Researcher: The target is annotated as a TATA-box binding protein from Bacillales, possibly one domain of it.

Target sequence: MGKWSGWCVLALLLVMGAVYWMPAQAKEEKPVVTEMMKVLEKTGATGVSVQVRMRTAMGEGLRSEQVKELATKWAQQLEIPFSPSEQSRKHNILAYRTTYTQNGVDLSYEVTGVPKNGAFSVYLVLQLSGNRDSLLYIGQVQETFTNALQSADFIPQISTCIRGLYNVKMGVDQQEGKILSIFGTLQATELERLQDETVVSISGYTPMWESFIALNGQKMNLQVATHRDSHSGTWITVGTPIITVEY

Starting minibinder: MTLEELLKELIRISKNDSHKKTLRFLLRGAKKGEDEKEIIFALNMIVFRNEEYAEVYYEKFMN

In silico complex, binder last:
Amino acid sequence: MGKWSGWCVLALLLVMGAVYWMPAQAKEEKPVVTEMMKVLEKTGATGVSVQVRMRTAMGEGLRSEQVKELATKWAQQLEIPFSPSEQSRKHNILAYRTTYTQNGVDLSYEVTGVPKNGAFSVYLVLQLSGNRDSLLYIGQVQETFTNALQSADFIPQISTCIRGLYNVKMGVDQQEGKILSIFGTLQATELERLQDETVVSISGYTPMWESFIALNGQKMNLQVATHRDSHSGTWITVGTPIITVEY
Amino acid sequence: MTLEELLKELIRISKNDSHKKTLRFLLRGAKKGEDEKEIIFALNMIVFRNEEYAEVYYEKFMN
């Protein structure tokens, strides 16, 4: 019994289990991006940027031709206005990608085939990046994409990150105060804290959001981090279920 | 490569302090015997944001 064979079976069982449990976690959650920005701005930060990333497992055991067909099919289903093109990747990874800007939002569509057991495991990734003025459009596009995928019985993993800026340089105590204010507004429980001289990062759980990941026997769906910048003031980042962007 | 070894390698190659902090959080969970399925689920949200992470993940852990 090889380690990697055990891990592949376990990963497949996790995916099957996640699909079985999805109604309790993600399927019914509305986009939270507007609420996240409002909560951030209530602390006095200026909202700067937003990113939503959606990753969907699309199947295993596919041939290379099927990966290309899937990339084309889903670009059409999602009304992506450009045909995805093959990208060069190492290690025999297949990738079909297109990017474009619409209504001030940078959109990225990519289908990736990863070699596994003589075939491909396939993932579809959608990324929406914009600014404060893009929130409503990003939410609408996220909902449209989610609905299309769910109508075909696919459940995307969604992460959302919002960044803002305070005009003042803050010490660690002030940074902590801003983070805890957000936790208070979201009725969130702190689960883990990481801190040094210029950065505070706190992870937690809010019952106000339906989606979460389960770590250490606990639910987690919120991470807020700050760092003092020598020139700009103090940056704050809010992420669900965790922060996936650089901060 | 084990999950713990994967996390250590990703921390070593990361040039981003925020990613290192998140990876160290996950590594701490792995050392405590946290369910590896949940760690992998959370890790996948980070690994596909960076091609270098993805290469290590696919070549050394998934393979």

Where does the binder sit?

Modeller: Its helices lie across target strands bearing Arg53, Arg55, Glu192 and Leu194, and against loops that include His91, Leu215 and Pro241 to Tyr247. All structures and binding outcomes here are predictions from a modelled interface, not measurements.

Researcher: What does E55T do in the binder's fourth helix?

Modeller: It is expected to hurt. Glu55 rests against the target's His91, whereas the threonine variant has no reliable bound arrangement, leaving the cause uncertain.

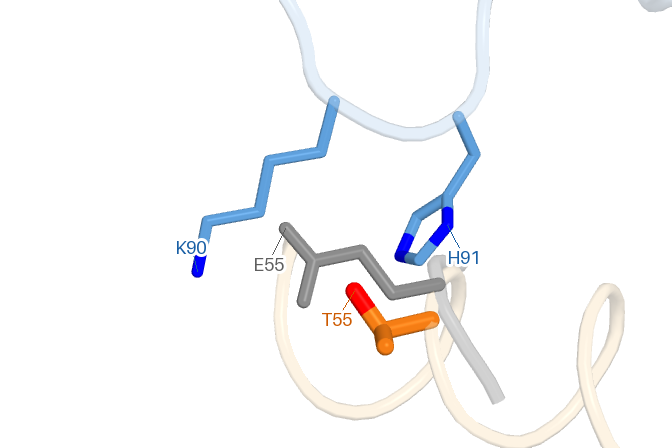
E55T near target Lys90 and His91, with the old side chain gray, the new one orange and target residues blue. In every panel, a dashed line is a polar contact in that particular model; some don't hold up in repeat predictions, and the text doesn't count them.

Researcher: And I46V, in the third helix?

Modeller: Predicted binding is essentially unchanged. Ile46 has no consistent target contact here, and the smaller valine only grazes the target's Ile242. Isoleucine stays.

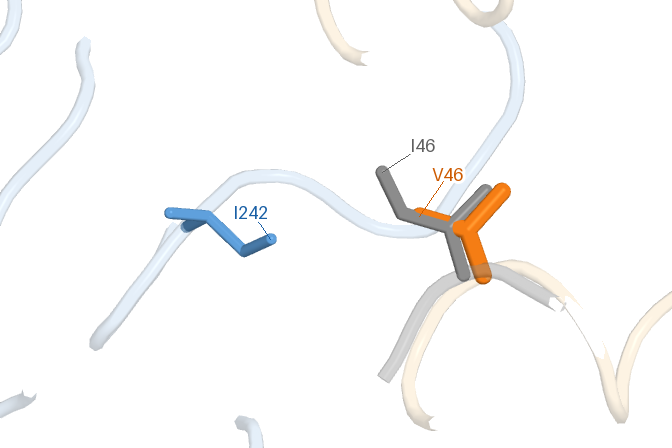
I46V beside target Ile242.

Researcher: What about E59T, in the fourth helix?

Modeller: It makes little predicted difference and is not kept. Threonine loses glutamate's hydrogen bond to the target's His91 but still leans on it, suggesting that bond is dispensable.

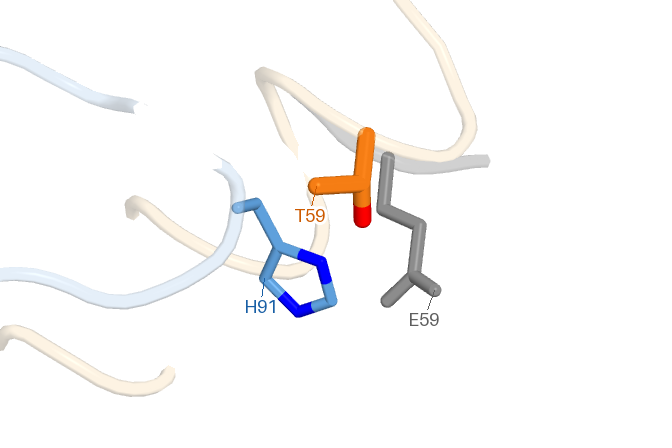
E59T beside target His91.

Researcher: How does L3F fare in the first helix?

Modeller: This variant is a poorer predicted binder. Leu3 makes no lasting target contact, and the phenylalanine variant cannot be placed confidently, so contacts don't explain the loss.

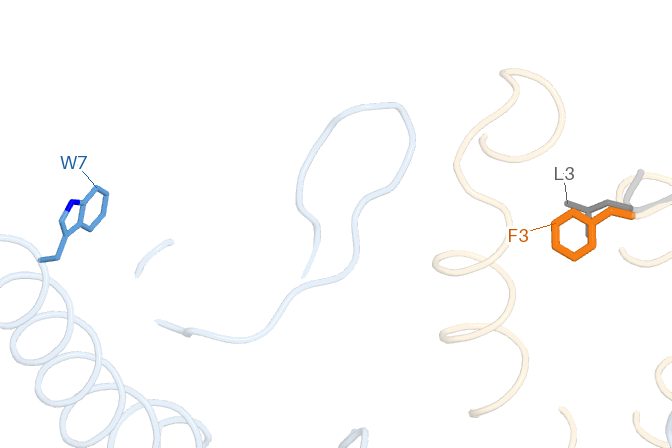
L3F with target Trp7.

Researcher: What if F48E, in the third helix, comes with E55D?

Modeller: Predicted binding is greatly improved, making this the best design so far. Phe48 lay against the target's Arg55, with a backbone hydrogen bond to Arg53; Glu48 forms salt bridges with both. Asp55 replaces packing against the target's His91 with a hydrogen bond, and pairs with Lys90. Matching acids to these basic residues probably helps, but neither mutation can be credited alone. The binder also shifts, moving its Asn16 from the target's Glu246 to Val245 and Tyr247.

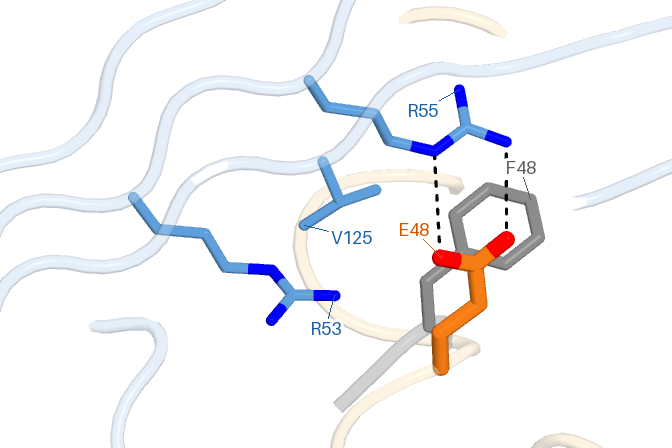
F48E among target Arg53, Arg55 and Val125.

Researcher: From that design, what does E48R do?

Modeller: Predicted binding is far weaker. No trustworthy pose emerges, but replacing the acid that pairs with the target's Arg53 and Arg55 with a positive charge plausibly turns attraction into repulsion.

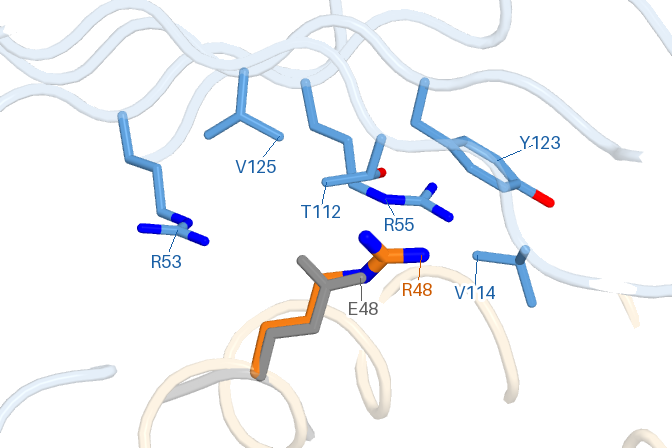
E48R near target Arg53, Arg55 and their neighbours.

Researcher: And R28K, in the second helix?

Modeller: It is predicted to bind more weakly. Both side chains form a salt bridge with the target's Glu192, so charge alone is no explanation. Arginine's longer reach and broader charged group may fit better.

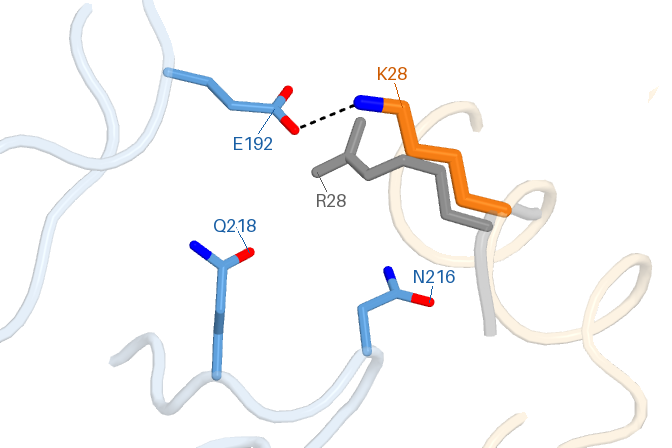
R28K with target Glu192, Asn216 and Gln218.

Researcher: What happens with M45H, in the third helix?

Modeller: Predicted binding is sharply reduced. Met45 nestles against the target's Gln157, Pro241, Ile242 and Thr244. Histidine keeps Thr244, meets Arg53 and hydrogen-bonds to Ser159 as the binder shifts. That polar bond seems a poor trade for nonpolar packing against Pro241 and Ile242.

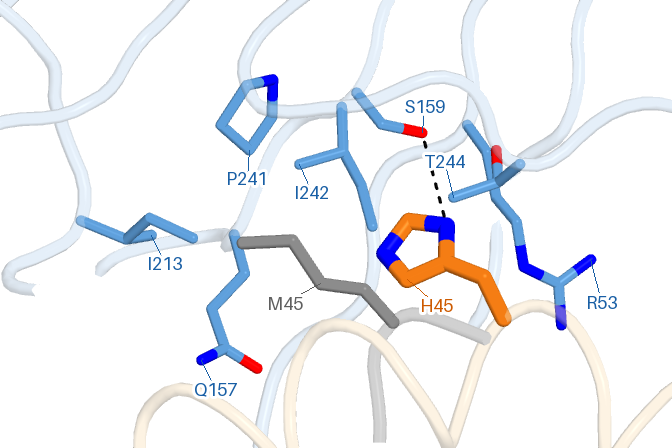
M45H among target Arg53, Ser159, Pro241, Ile242 and Thr244.

Researcher: How about D17E with R24H, both in the second helix?

Modeller: Together they are expected to hurt badly. Asp17 touches the target's Leu194 and Val199, while Glu17 merely brushes Tyr247. His24 loses arginine's faint contact with the target's Glu192 and Leu194. Withdrawal from this patch may be responsible, though the mutations' effects cannot be separated.

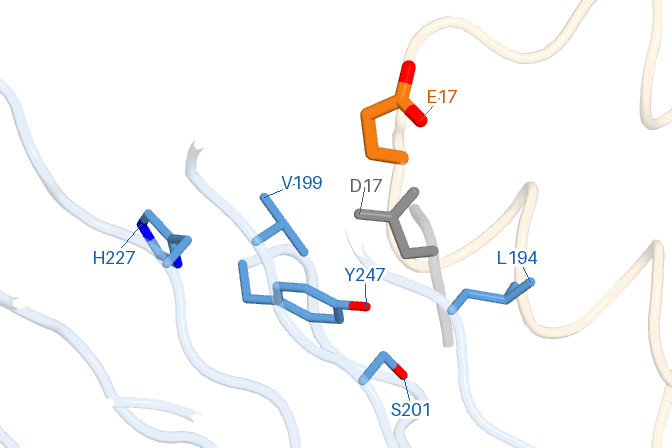
D17E near target Leu194, Val199 and Tyr247.

Researcher: What does I46V do with Glu48 and Asp55 present?

Modeller: Here it gives a much poorer predicted binder. Ile46 now sits against the target's Ile242, which valine hardly reaches. The binder moves, and its Asn16 loses the target's Val245 and Tyr247. A previously tolerated trim apparently becomes costly once that side chain joins the interface.

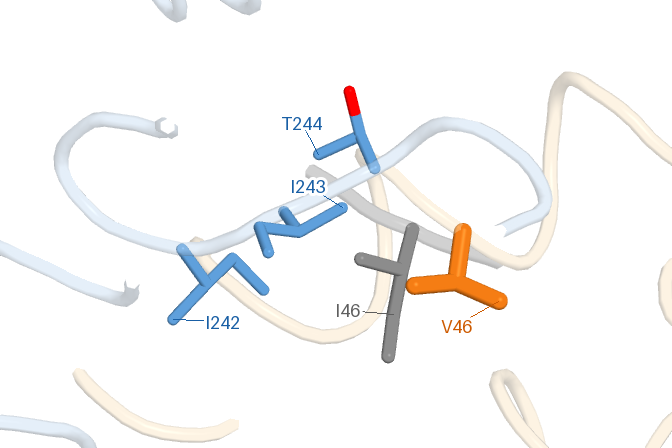
I46V beside target Ile242, Ile243 and Thr244.

Researcher: And T22W with F25M, in the second helix?

Modeller: Predicted binding is reduced. Trp22 adds packing against the target's Ile213, Leu215 and Met220 but gives up threonine's hydrogen bond to Gln223. Met25 keeps phenylalanine's target partners, Leu215 and Met220, and adds Glu192 and Asn216. The binder's Asn16 loses its hold on the target's tail. The losses may outweigh the gains, but neither mutation is isolated.

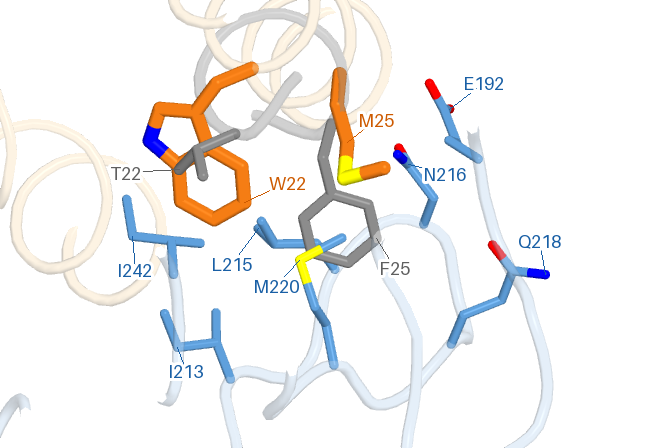
T22W and F25M among target Ile213, Leu215, Met220 and Ile242.

Researcher: What does D17L do?

Modeller: It is expected to help, and joins the best design so far. Asp17 put a negative charge near the target's Asp196. Leucine keeps the contacts with Leu194 and Val199 and also lies against Gln195 and Asp196, probably relieving repulsion while suiting the nonpolar neighbours.

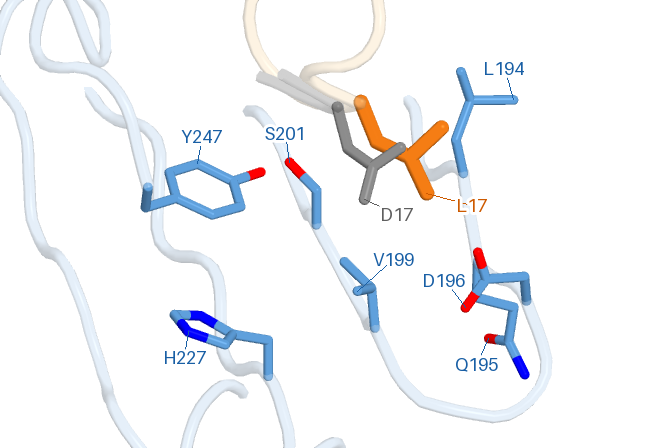
D17L with target Leu194, Gln195, Asp196 and Val199.

Researcher: And K21I, a helical turn along?

Modeller: This variant is predicted to bind more tightly and becomes the best design so far. Isoleucine loses lysine's hydrogen bonds to the target's Ser201 and Ser203 but still covers Glu192, Arg193, Leu194 and Ser201. Burying a nonpolar group here may cost less than burying a charge. The binder's Arg24 also gains a salt bridge to the target's Glu192.

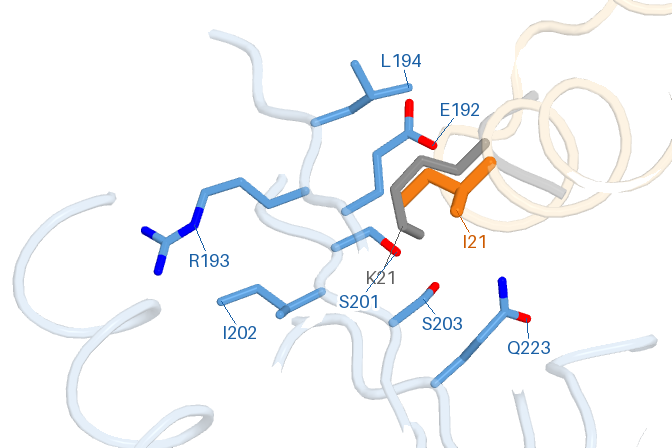
K21I against target Glu192, Arg193, Leu194, Ser201 and Ser203.

Researcher: What about R49Q, in the third helix?

Modeller: Predicted binding holds level. Glutamine drops arginine's hydrogen bonds to the target's Gln51 and Gln127, keeps that to Thr244, and removes a positive charge beside Arg53. These effects may cancel.

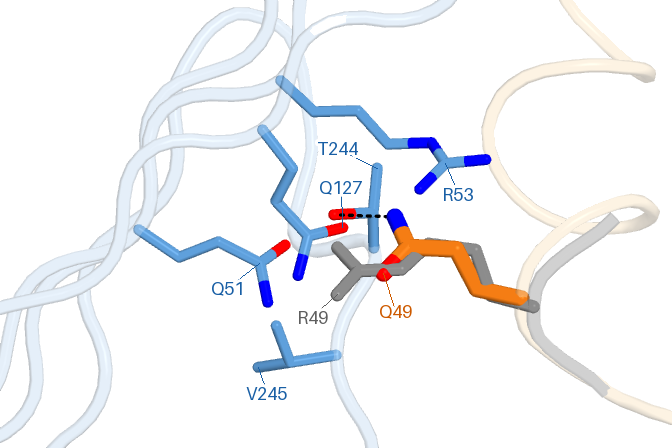
R49Q among target Gln51, Arg53, Gln127 and Thr244.

Researcher: And R49E?

Modeller: Predicted binding is again about the same. Glutamate forms a salt bridge with the target's Arg53 and hydrogen-bonds to Gln51 and Thr244, but loses Gln127. The new charge pair brings no evident net gain, so Arg49 stays.

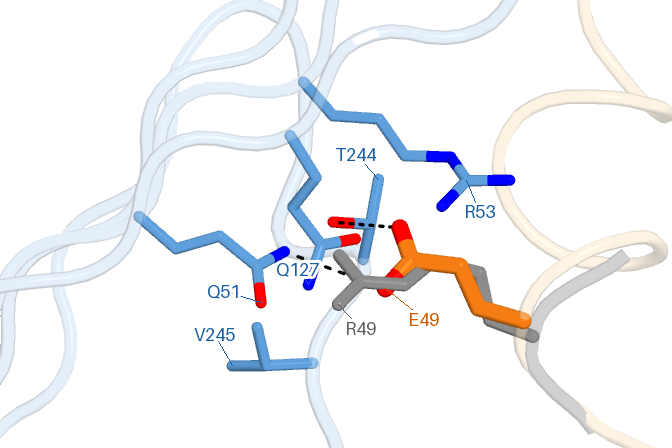
R49E among target Gln51, Arg53, Gln127 and Thr244.

Researcher: How does N44A fare in the same helix?

Modeller: It is expected neither to help nor to hurt, and is set aside. Alanine touches the target's Arg55 as asparagine does, suggesting the amide adds little.

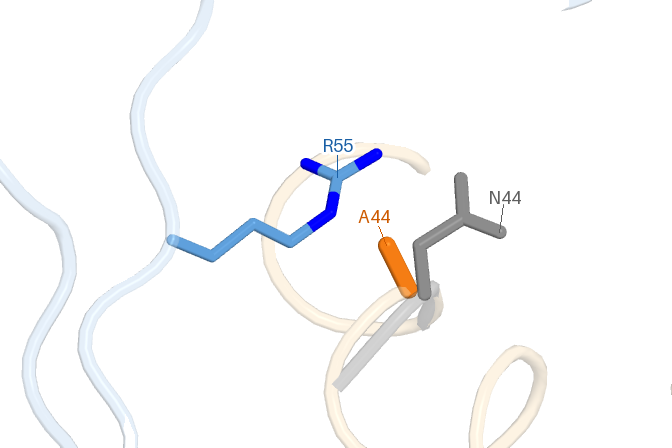
N44A beside target Arg55.

Researcher: What about M62R, in the binder's terminal loop?

Modeller: Predicted binding barely moves, so methionine remains. Met62 skims the target's Pro115 and Lys116. Arginine makes fuller contact with Lys116, perhaps offset by their like charges.

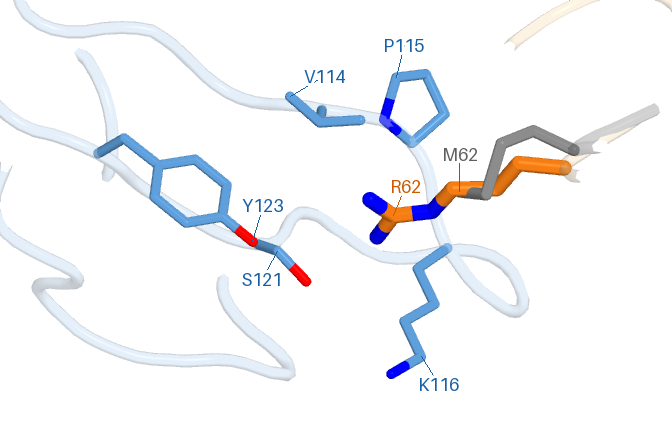
M62R near target Pro115 and Lys116.

Researcher: And M45F?

Modeller: It is a comparable predicted binder and is not adopted. Phenylalanine retains methionine's target contacts, including Pro241 and Ile242, and adds Ile213. Set beside histidine, this suggests that nonpolar character matters more here than exact shape.

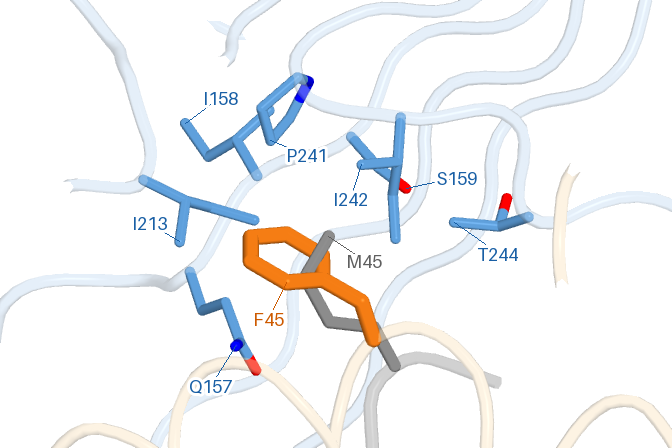
M45F among target Gln157, Ile213, Pro241, Ile242 and Thr244.

Researcher: Which design is best overall?

Modeller: The one carrying D17L, K21I, F48E and E55D, whose predicted binding is far stronger than the starting design's, with a confidently modelled interface.

Its sequence: MTLEELLKELIRISKNLSHKITLRFLLRGAKKGEDEKEIIFALNMIVERNEEYADVYYEKFMN

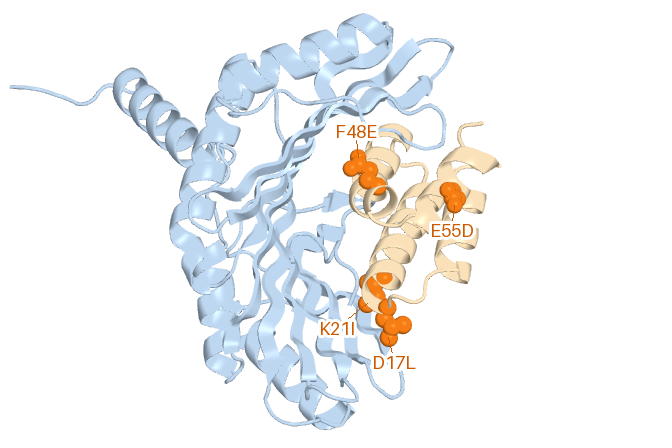
The final complex, with the target pale blue, the binder pale orange and side chains differing from the start as orange spheres.

Researcher: So what does this target want from a binder?

Modeller: The predictions favor acids at binder positions 48 and 55, introduced together, facing the target's Arg53, Arg55 and Lys90. They favor nonpolar side chains at 17 and 21 over the target's Leu194, and arginine at 28 opposite its Glu192. Against the target's loop from Pro241 to Thr244, they prefer methionine or phenylalanine at 45 and isoleucine at 46. Binder positions 44, 49, 59 and 62 tolerate the substitutions tried.

They disfavor arginine at 48, histidine at 45, lysine at 28, threonine at 55, phenylalanine at 3, and the pairs D17E with R24H and T22W with F25M. Valine at 46 is disfavored once that position meets the target, so a mutation's predicted effect needs judging afresh whenever the binder shifts.